Tuning a nanobody against a Spirochaetales CoA-binding protein

The target, a CoA-binding protein from Spirochaetales: MTNPAERTVVVLGASDRTDRYSNRAVKELLAHGFKTIPVHPTVKTVYGLPVVPNLDSISPGVDTLTVYVSSQHASPMKESILKLKPKRVIFNPGAENEELEKALDREGIPWMHTCSLVLLSTGRF

The starting nanobody: EVQLVESGGGLVQAGESLRLSCAASGSIESLFLYGWYRQPPGKQREGVAAIAYNNIAAYAESVKGRFAISKANAKNTVYLQMNSLRPEDTAVYYCKVLKEPDFYWGQGTQVTVSS

Modelled complex:
């Protein structure tokens, strides 16, 4: 059993609006004991966590990058995502990104189209 | 507010199948995530299956390959098809839905699997 507190999860596109899936994802990750880093260009805090404005200040070796931003917004971040070297990438509904998926394939970084909330609910995260 | 009514529980023999239903009513616009949880006798409630708006689903390891979650959007109903039932599947099964910012729970339906 992997200890959640040793697993860092980056939430790309973490919103402070409680009607957004990415907001709920931060809440549920915290409730499940994961070390959670919300990322958004303008949001300042989410559930007491400081929000990081971009990926460049995050140390490599992240367990999971969970993506809640559209391909239009995520594609310019491709190099930062590769530099982050996450052990896996989750593309949540609406975040599918063929260009980034091909880049991840070339780097040998696993990725999946799924929903982080569904994985969290069933103990599969 | 959202009201959830589970149905389809009962007593079955090991190896048989059962289909649970959960009908949602009330303020049901924008329901995005449905889940099934169960509480076995003397144990804590555990997640069994969940399905997102676009039909992405996941399952607990103990039920993977035997259970299937689905939904009928026109009926605001989520189903849990439970095949190859085992005595260890005996539990009260609860439906859960997400309507931001809260989750809502049903009152539960008993499933008992005898050997």
């Amino acid at each position: 059993m992997t200890n959640p507190a040793e697993r860092t999860v980056v939430v790309l596109g973490a919103s402070d609006r409680t009607d957004r899936y990415s907001n709920r994802a931060v809440k549920e990750l915290l409730a499940h004991g994961f070390k959670t880093i919300p990322v958004h260009p303008t949001v300042k805090t989410v559930y007491g966590l400081p929000v990081v404005p971009n990926l460049d200040s995050i140390s490599p070796g992240v367990d999971t990058l969970t993506v809640y931003v559209s391909s239009q917004h995520a594609s310019p971040m491709k190099e930062s995502i590769l530099k982050l070297k996450p052990k896996r990438v989750i593309f949540n509904p609406g975040a599918e990104n063929e260009e980034l998926e091909k880049a991840l394939d070339r780097e040998g970084i696993p990725w999946m189209h799924t929903c982080s909330l569904v994985l969290l609910s069933t103990g599969r995260f | 507010e959202v009201q959830l009514v589970e149905s389809g529980g009962g007593l079955v023999q090991a190896g048989e199948s059962l289909r649970l239903s959960c009908a949602a009513s009330g303020s049901i616009e924008s329901l995005f995530l449905y889940g099934w949880y169960r509480q076995p006798p003397g144990k804590q409630r555990e997640g069994v299956a969940a399905i997102a708006y676009n039909n992405i689903a996941a399952y607990a390891e103990s039920v993977k390959g035997r259970f299937a979650i689905s939904k009928a959007n026109a009926k605001n109903t989520v189903y849990l098809q439970m095949n190859s039932l085992r005595p260890e599947d005996t539990a009260v099964y609860y439906c859960k839905v997400l309507k931001e910012p809260d989750f809502y729970w049903g009152q539960g339906t008993q499933v008992t699997v005898s050997s």

The site combined the target's helical residues Tyr21, Arg24 and Glu28, a largely hydrophobic helical patch from Leu117 to Thr122, and loop residues Pro93, Thr114, Cys115 and Arg124. Numbering runs sequentially along each chain, with no antibody scheme. Nothing was measured here: all structures and binding effects were computed.

Round 1 made F32Q in CDR1 and Y53W in CDR2. Phe32 rested against target Tyr21, which Tyr53 only grazed. With both mutations, predicted affinity held about steady, and the start remained the running best. Gln32 kept the Tyr21 contact, while Trp53 lay against target Tyr21 and Pro93, so the added contact brought no net benefit.

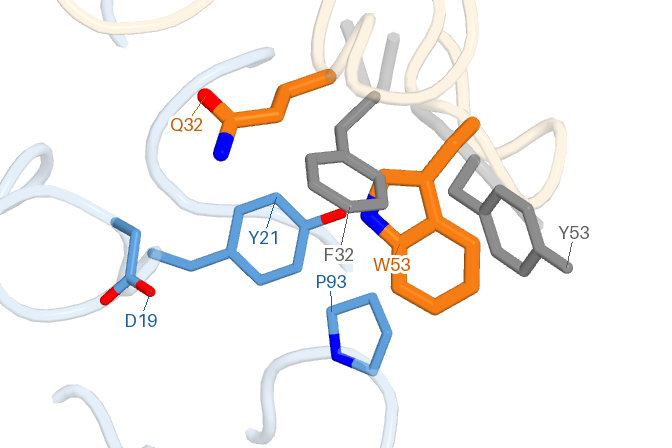
F32Q and Y53W by target Tyr21 and Pro93, with old side chains gray, new ones orange and target residues blue. These views use one predicted model apiece and draw its polar contacts as dashes; a bond that most other predictions lack is treated as absent in the text.

Round 2 tried A50K in CDR2, where the alanine sat against target Val118. The mutation was predicted to destabilize the complex greatly. No reliable binding pose emerged, probably because a long, charged lysine could not fit where a methyl group met a hydrophobic surface.

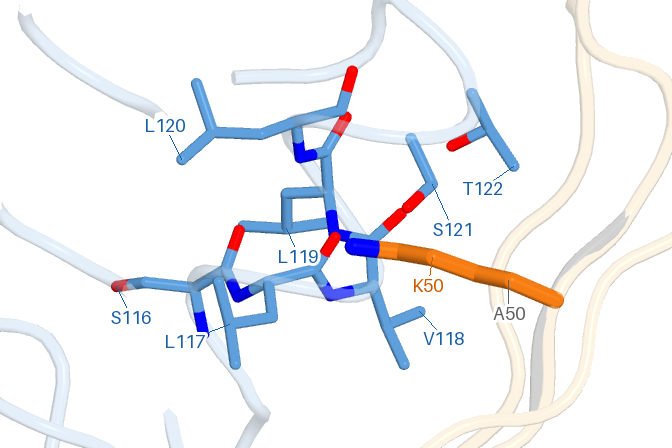
A50K overlaid on the earlier pose, near target Val118.

Round 3 made L98W in CDR3, replacing a leucine that leaned on target Arg24. This made the nanobody bind worse in the prediction. Trp98 reached target Tyr21, Arg24 and Leu117, but binder Glu100 lost its salt bridge to Arg24. The bulky ring may have disturbed its neighbors.

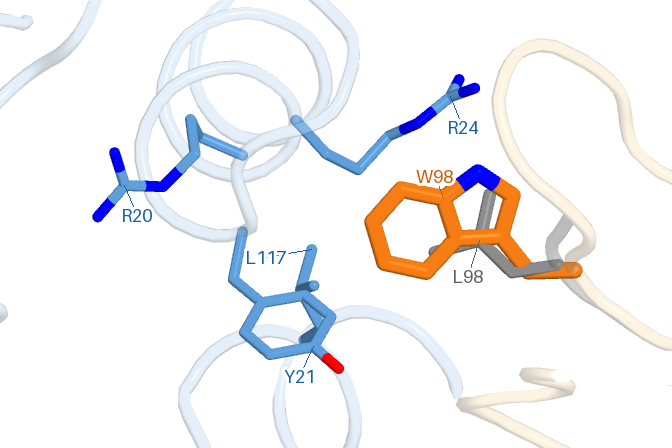
L98W with target Tyr21, Arg24 and Leu117.

Round 4 paired I56V and A58E in CDR2. Ile56 contacted target Thr114, and Ala58 met target Val118 and Thr122. Put simply, the pair was expected to stick less tightly. Val56 kept its contact, while Glu58 added target Leu119 and a salt bridge to Arg124. Putting a carboxylate beside hydrophobic residues may have cost more than the bridge repaid, though the shorter valine could also have mattered.

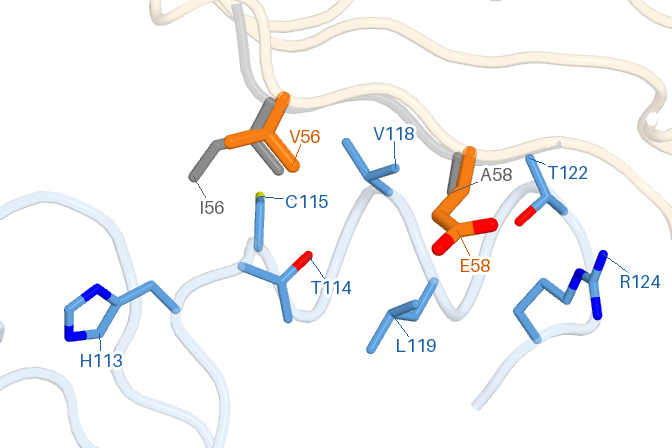
I56V and A58E with target Thr114, Val118 and Arg124.

Round 5 combined L33A in CDR1 with D102W in CDR3. Leu33 lay against target Val118, and Asp102 brushed target Arg24. The modelled complex seemed far more loosely bound and had no dependable pose. Lost hydrophobic cover on Val118 was a plausible cause, but the tryptophan's effect could not be separated out.

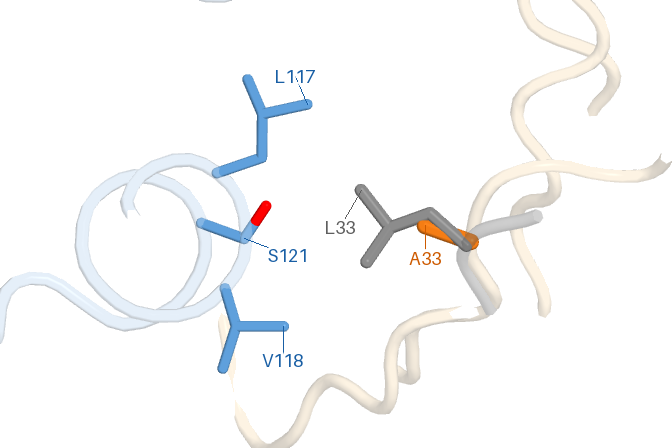
L33A overlaid on the earlier pose, near target Leu117 and Val118.

Round 6 tried L98M and D102E, where the leucine met target Arg24 and the aspartate only skimmed it. This form was predicted to perform on a par with the running best and was not kept. Met98 added target Leu117, Glu102 stayed peripheral, and binder Glu100 lost its Arg24 salt bridge. Gain and loss may have cancelled.

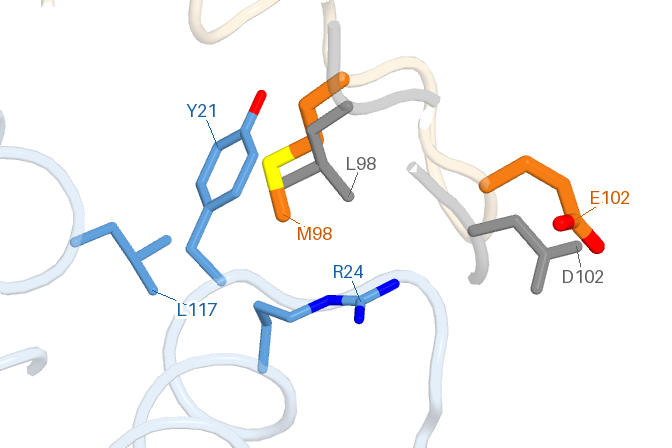
L98M and D102E with target Arg24 and Leu117.

Round 7 made F32L and I51F. Phe32 contacted target Tyr21, while Ile51 in CDR2 scarcely reached target Val118. Once the binder carried both, its computed affinity fell sharply. The pose was too uncertain to read contacts from. Position 51 usually faces into a nanobody's fold, so a larger ring might have distorted CDR2, but neither mutation was tested alone.

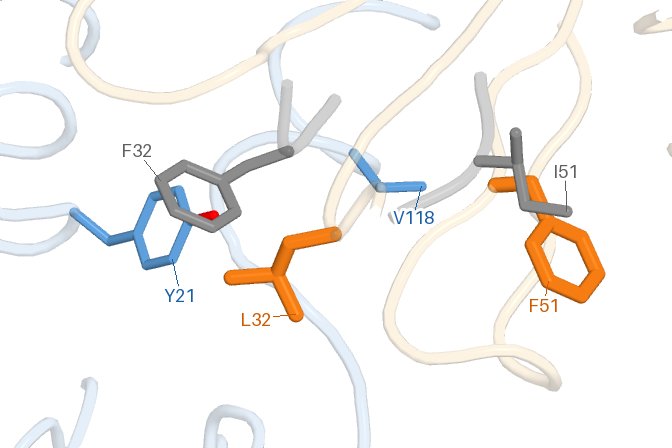
F32L and I51F with target Tyr21 and Val118.

Round 8 brought F32W and I56H, at residues touching target Tyr21 and Thr114 respectively. The predicted outcome was a strongly destabilized complex, with no convincing placement of the nanobody. Extra bulk at 32 or a polar ring at 56 could have been responsible.

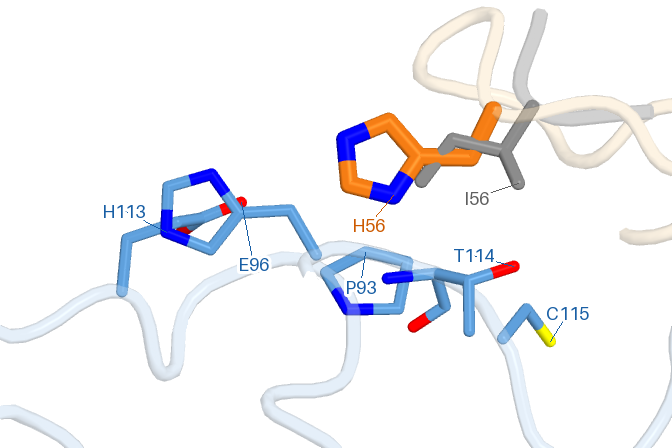
I56H near target Pro93, Thr114 and Cys115.

Round 9 paired A57T in CDR2 with F103T in CDR3. Ala57 grazed target Val118, and Phe103 lay against target Glu28. The mutations made the nanobody a better predicted binder, and both entered the running best. Thr57 remained marginal, Thr103 lightly touched target Arg24, and binder Glu100 gained contact with target Tyr21. A small polar residue may have suited the charged helix better than a phenyl ring, though the credit could not be divided.

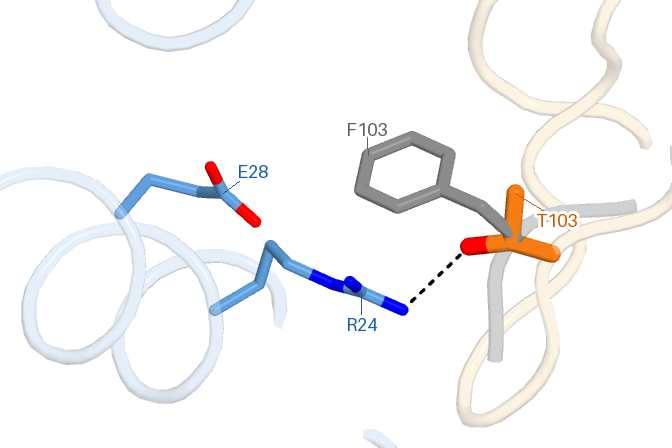
F103T with target Arg24 and Glu28.

Round 10 tried F32S on that new background, where Phe32 touched target Tyr21 and Cys115. The binder was predicted to stick much as before, so phenylalanine stayed. Ser32 hardly reached Tyr21, but binder Leu31 made a backbone hydrogen bond to it, and binder Leu33 and Tyr53 settled against it, with Leu33 leaving target Val118. The neighbors apparently compensated for the missing ring.

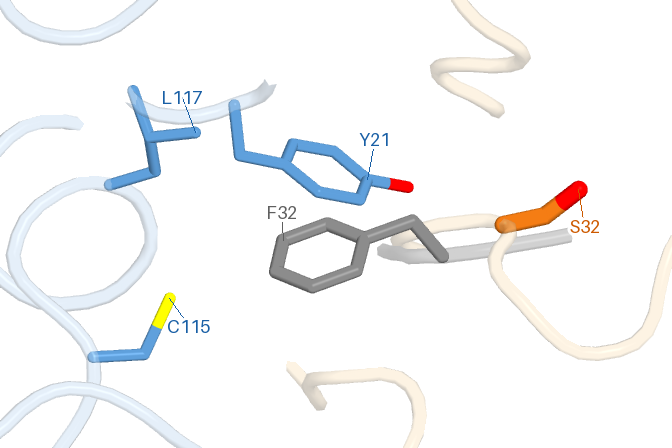
F32S with target Tyr21, Cys115 and Leu117.

Round 11 combined L33V and Y59W. Leu33 covered target Leu117 and Val118, while Tyr59 in CDR2 skimmed target Thr122 and Arg124. The computed complex looked much looser. Trp59 made a backbone hydrogen bond to Arg124, but Val33 shifted to target Tyr21, as did binder Leu31 and Tyr53, and binder Phe32 lost its Tyr21 and Cys115 contacts. Valine may have been too short for the hydrophobic patch, although Trp59 could have shared the blame.

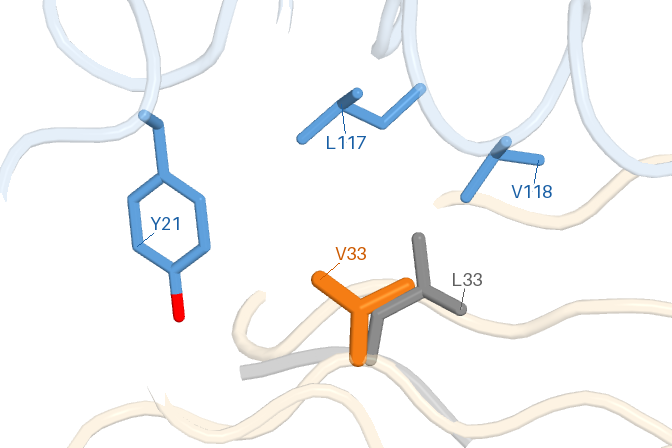
L33V with target Tyr21, Leu117 and Val118.

Round 12 made Y53S, replacing a ring that rested on target Pro93. This form performed far better than the running best in the prediction and took its place. Ser53 hydrogen-bonded to target Tyr21, and binder Phe32 gained target Asp19, Arg20 and a backbone hydrogen bond to Tyr21. The small hydroxyl side chain probably let CDR1 seat more closely, outweighing Phe32's loss of target Cys115 and binder Glu100's loss of its Tyr21 contact and Arg24 salt bridge.

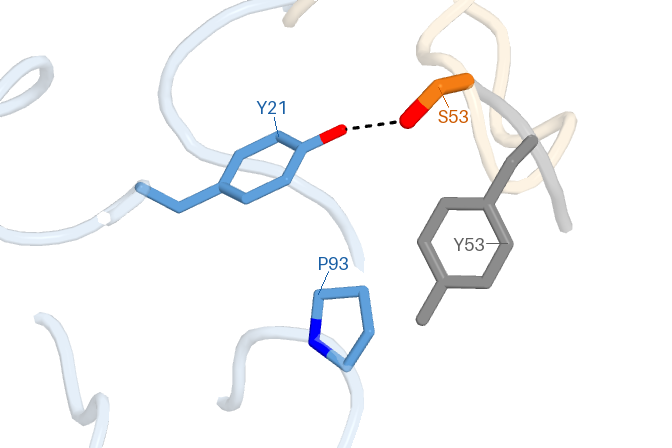
Y53S with target Tyr21 and Pro93.

Round 13 tried T57D, at a threonine on the fringe of target Val118. With aspartate there, predicted affinity dropped steeply. Asp57 was just as marginal, yet binder Phe32 lost its newly gained contacts, while binder Glu100 recovered the salt bridge to target Arg24. Local contacts did not explain this, though the charge may have shifted the pose.

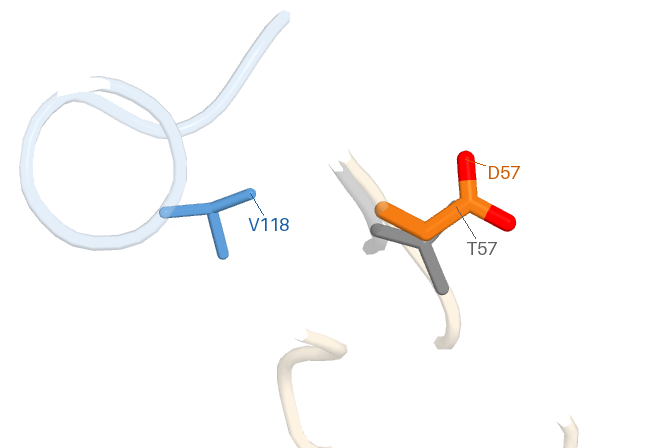
T57D beside target Val118.

Round 14 paired A50R with Y59W. Ala50 sat against target Val118, and Tyr59 made a backbone hydrogen bond to target Arg124. The pair severely destabilized the modelled complex, leaving no trustworthy pose. The echo of A50K suggested that position 50 could not house a long cation, although Y59W had also featured in an earlier large loss.

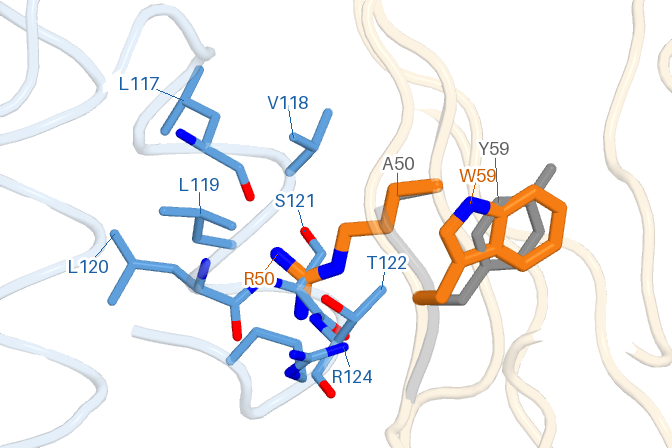
A50R and Y59W overlaid on the earlier pose, near target Val118 and Arg124.

Round 15 made N54S in CDR2 and E100G in CDR3. Asn54 touched target Pro93, while Glu100 now lay against target Thr18 and Asp19, hydrogen-bonding to the former. Together the mutations improved predicted binding and were carried forward. Ser54 kept Pro93, and Gly100 made a backbone hydrogen bond to target Arg24. Binder Ala52 and Pro101 gained target Cys115 and Thr18 respectively. Binder Phe32 gave up target Leu117 and its hydrogen bond to Tyr21, and binder Leu98 left target Glu28. Removing a negative charge beside Asp19 may have helped, but neither mutation was isolated.

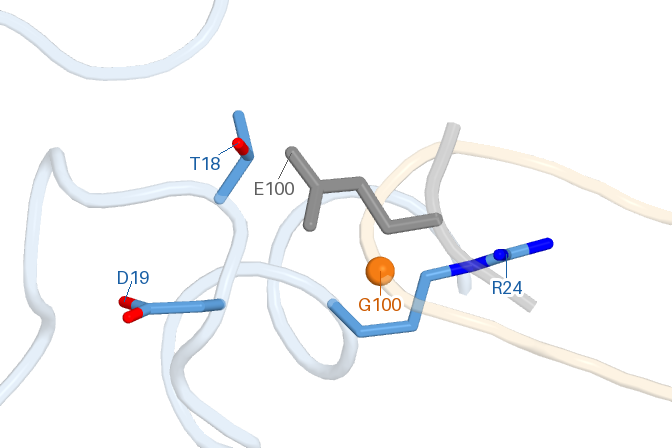
E100G with target Thr18, Asp19 and Arg24.

Round 16 combined I56G and T57N. Ile56 spanned target Pro93, Thr114 and Cys115, while Thr57 brushed target Val118. In short, the variant was expected to stick less tightly. Both new residues only grazed Val118, and binder Ser53 lost its hydrogen bond to target Tyr21. Glycine likely removed useful packing and loosened CDR2, with the asparagine's share unknown.

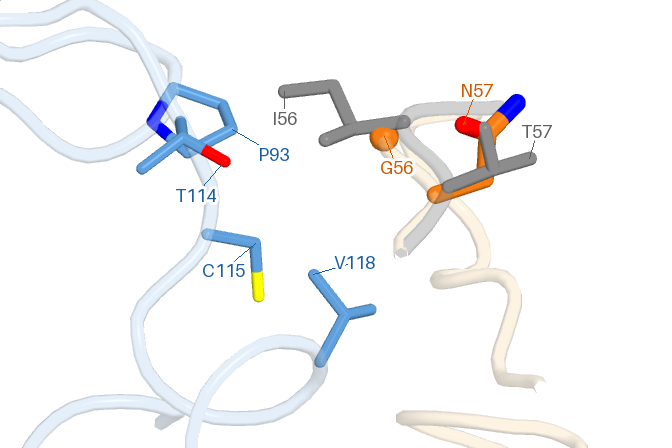
I56G and T57N with target Pro93, Thr114, Cys115 and Val118.

Round 17 tried T57I and G100R. Thr57 lay at the edge of target Val118, and Gly100 had its backbone hydrogen bond to target Arg24. The predicted complex seemed far more loosely bound. Ile57 stayed peripheral, while Arg100 met target Asp19 and Tyr21. Binder Pro101 picked up a backbone hydrogen bond to Arg24, but binder Phe32 traded target Asp19, Arg20 and Arg24 for Leu117. The arginine may have crowded Phe32 out, though position 57 had also proved sensitive.

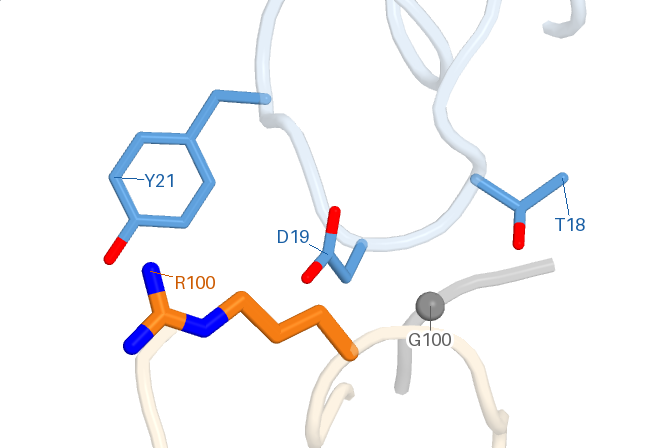
G100R with target Thr18, Asp19 and Tyr21.

Round 18 paired A58F with G100R, changing the alanine against target Val118 and Thr122 and the glycine bonded to target Arg24. This form was predicted to perform far worse than the running best, and it could not be reliably placed. A phenyl ring probably clashed with the helix, although the arginine might have been enough.

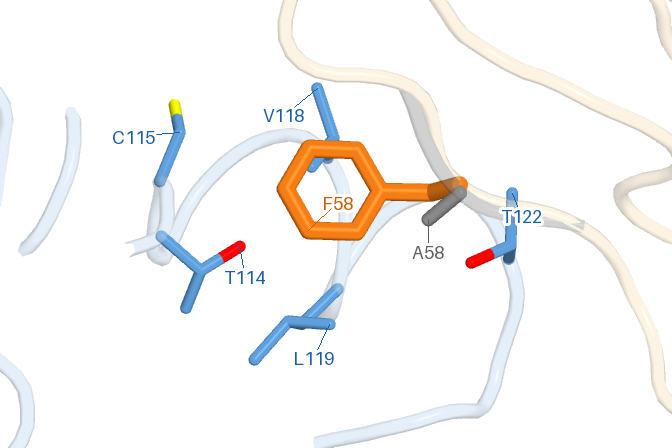
A58F overlaid on the earlier pose, near target Val118 and Thr122.

The overall best came from round 15 and carried Y53S, N54S, A57T, E100G and F103T. It was predicted to bind far better than the start, with a confidently modelled interface.

Its sequence: EVQLVESGGGLVQAGESLRLSCAASGSIESLFLYGWYRQPPGKQREGVAAIASSNITAYAESVKGRFAISKANAKNTVYLQMNSLRPEDTAVYYCKVLKGPDTYWGQGTQVTVSS

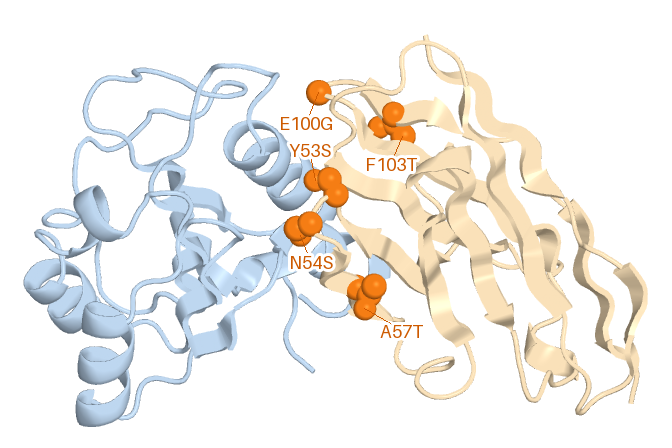
The whole final complex, with the target pale blue, the binder pale orange and the mutated side chains as orange spheres.

The predictions favored a close hydrophobic fit around target Val118, with leucine at binder position 33 and small alanines at 50 and 58, while binder Ile56 covered target Pro93, Thr114 and Cys115. Around target Tyr21 they favored a small hydrogen-bonding serine at binder position 53, the clearest single gain, alongside binder Phe32, which had been replaceable earlier but finally stretched from target Asp19 to Arg24. Target Arg24 suited a CDR3 with glycine at 100 and threonine at 103, receiving hydrogen bonds from both and from binder Asp102, with binder Leu98 alongside. Binder Tyr59 and Glu61 held target Arg124.

The predictions disfavored long charged residues at binder position 50, aspartate at 57 and tryptophan at 98. Paired mutations also argued, less firmly, against enlarging 58, shortening 33 or 56, and putting arginine at 100. Overall, they rewarded a close fit more than extra bulk or an added salt bridge.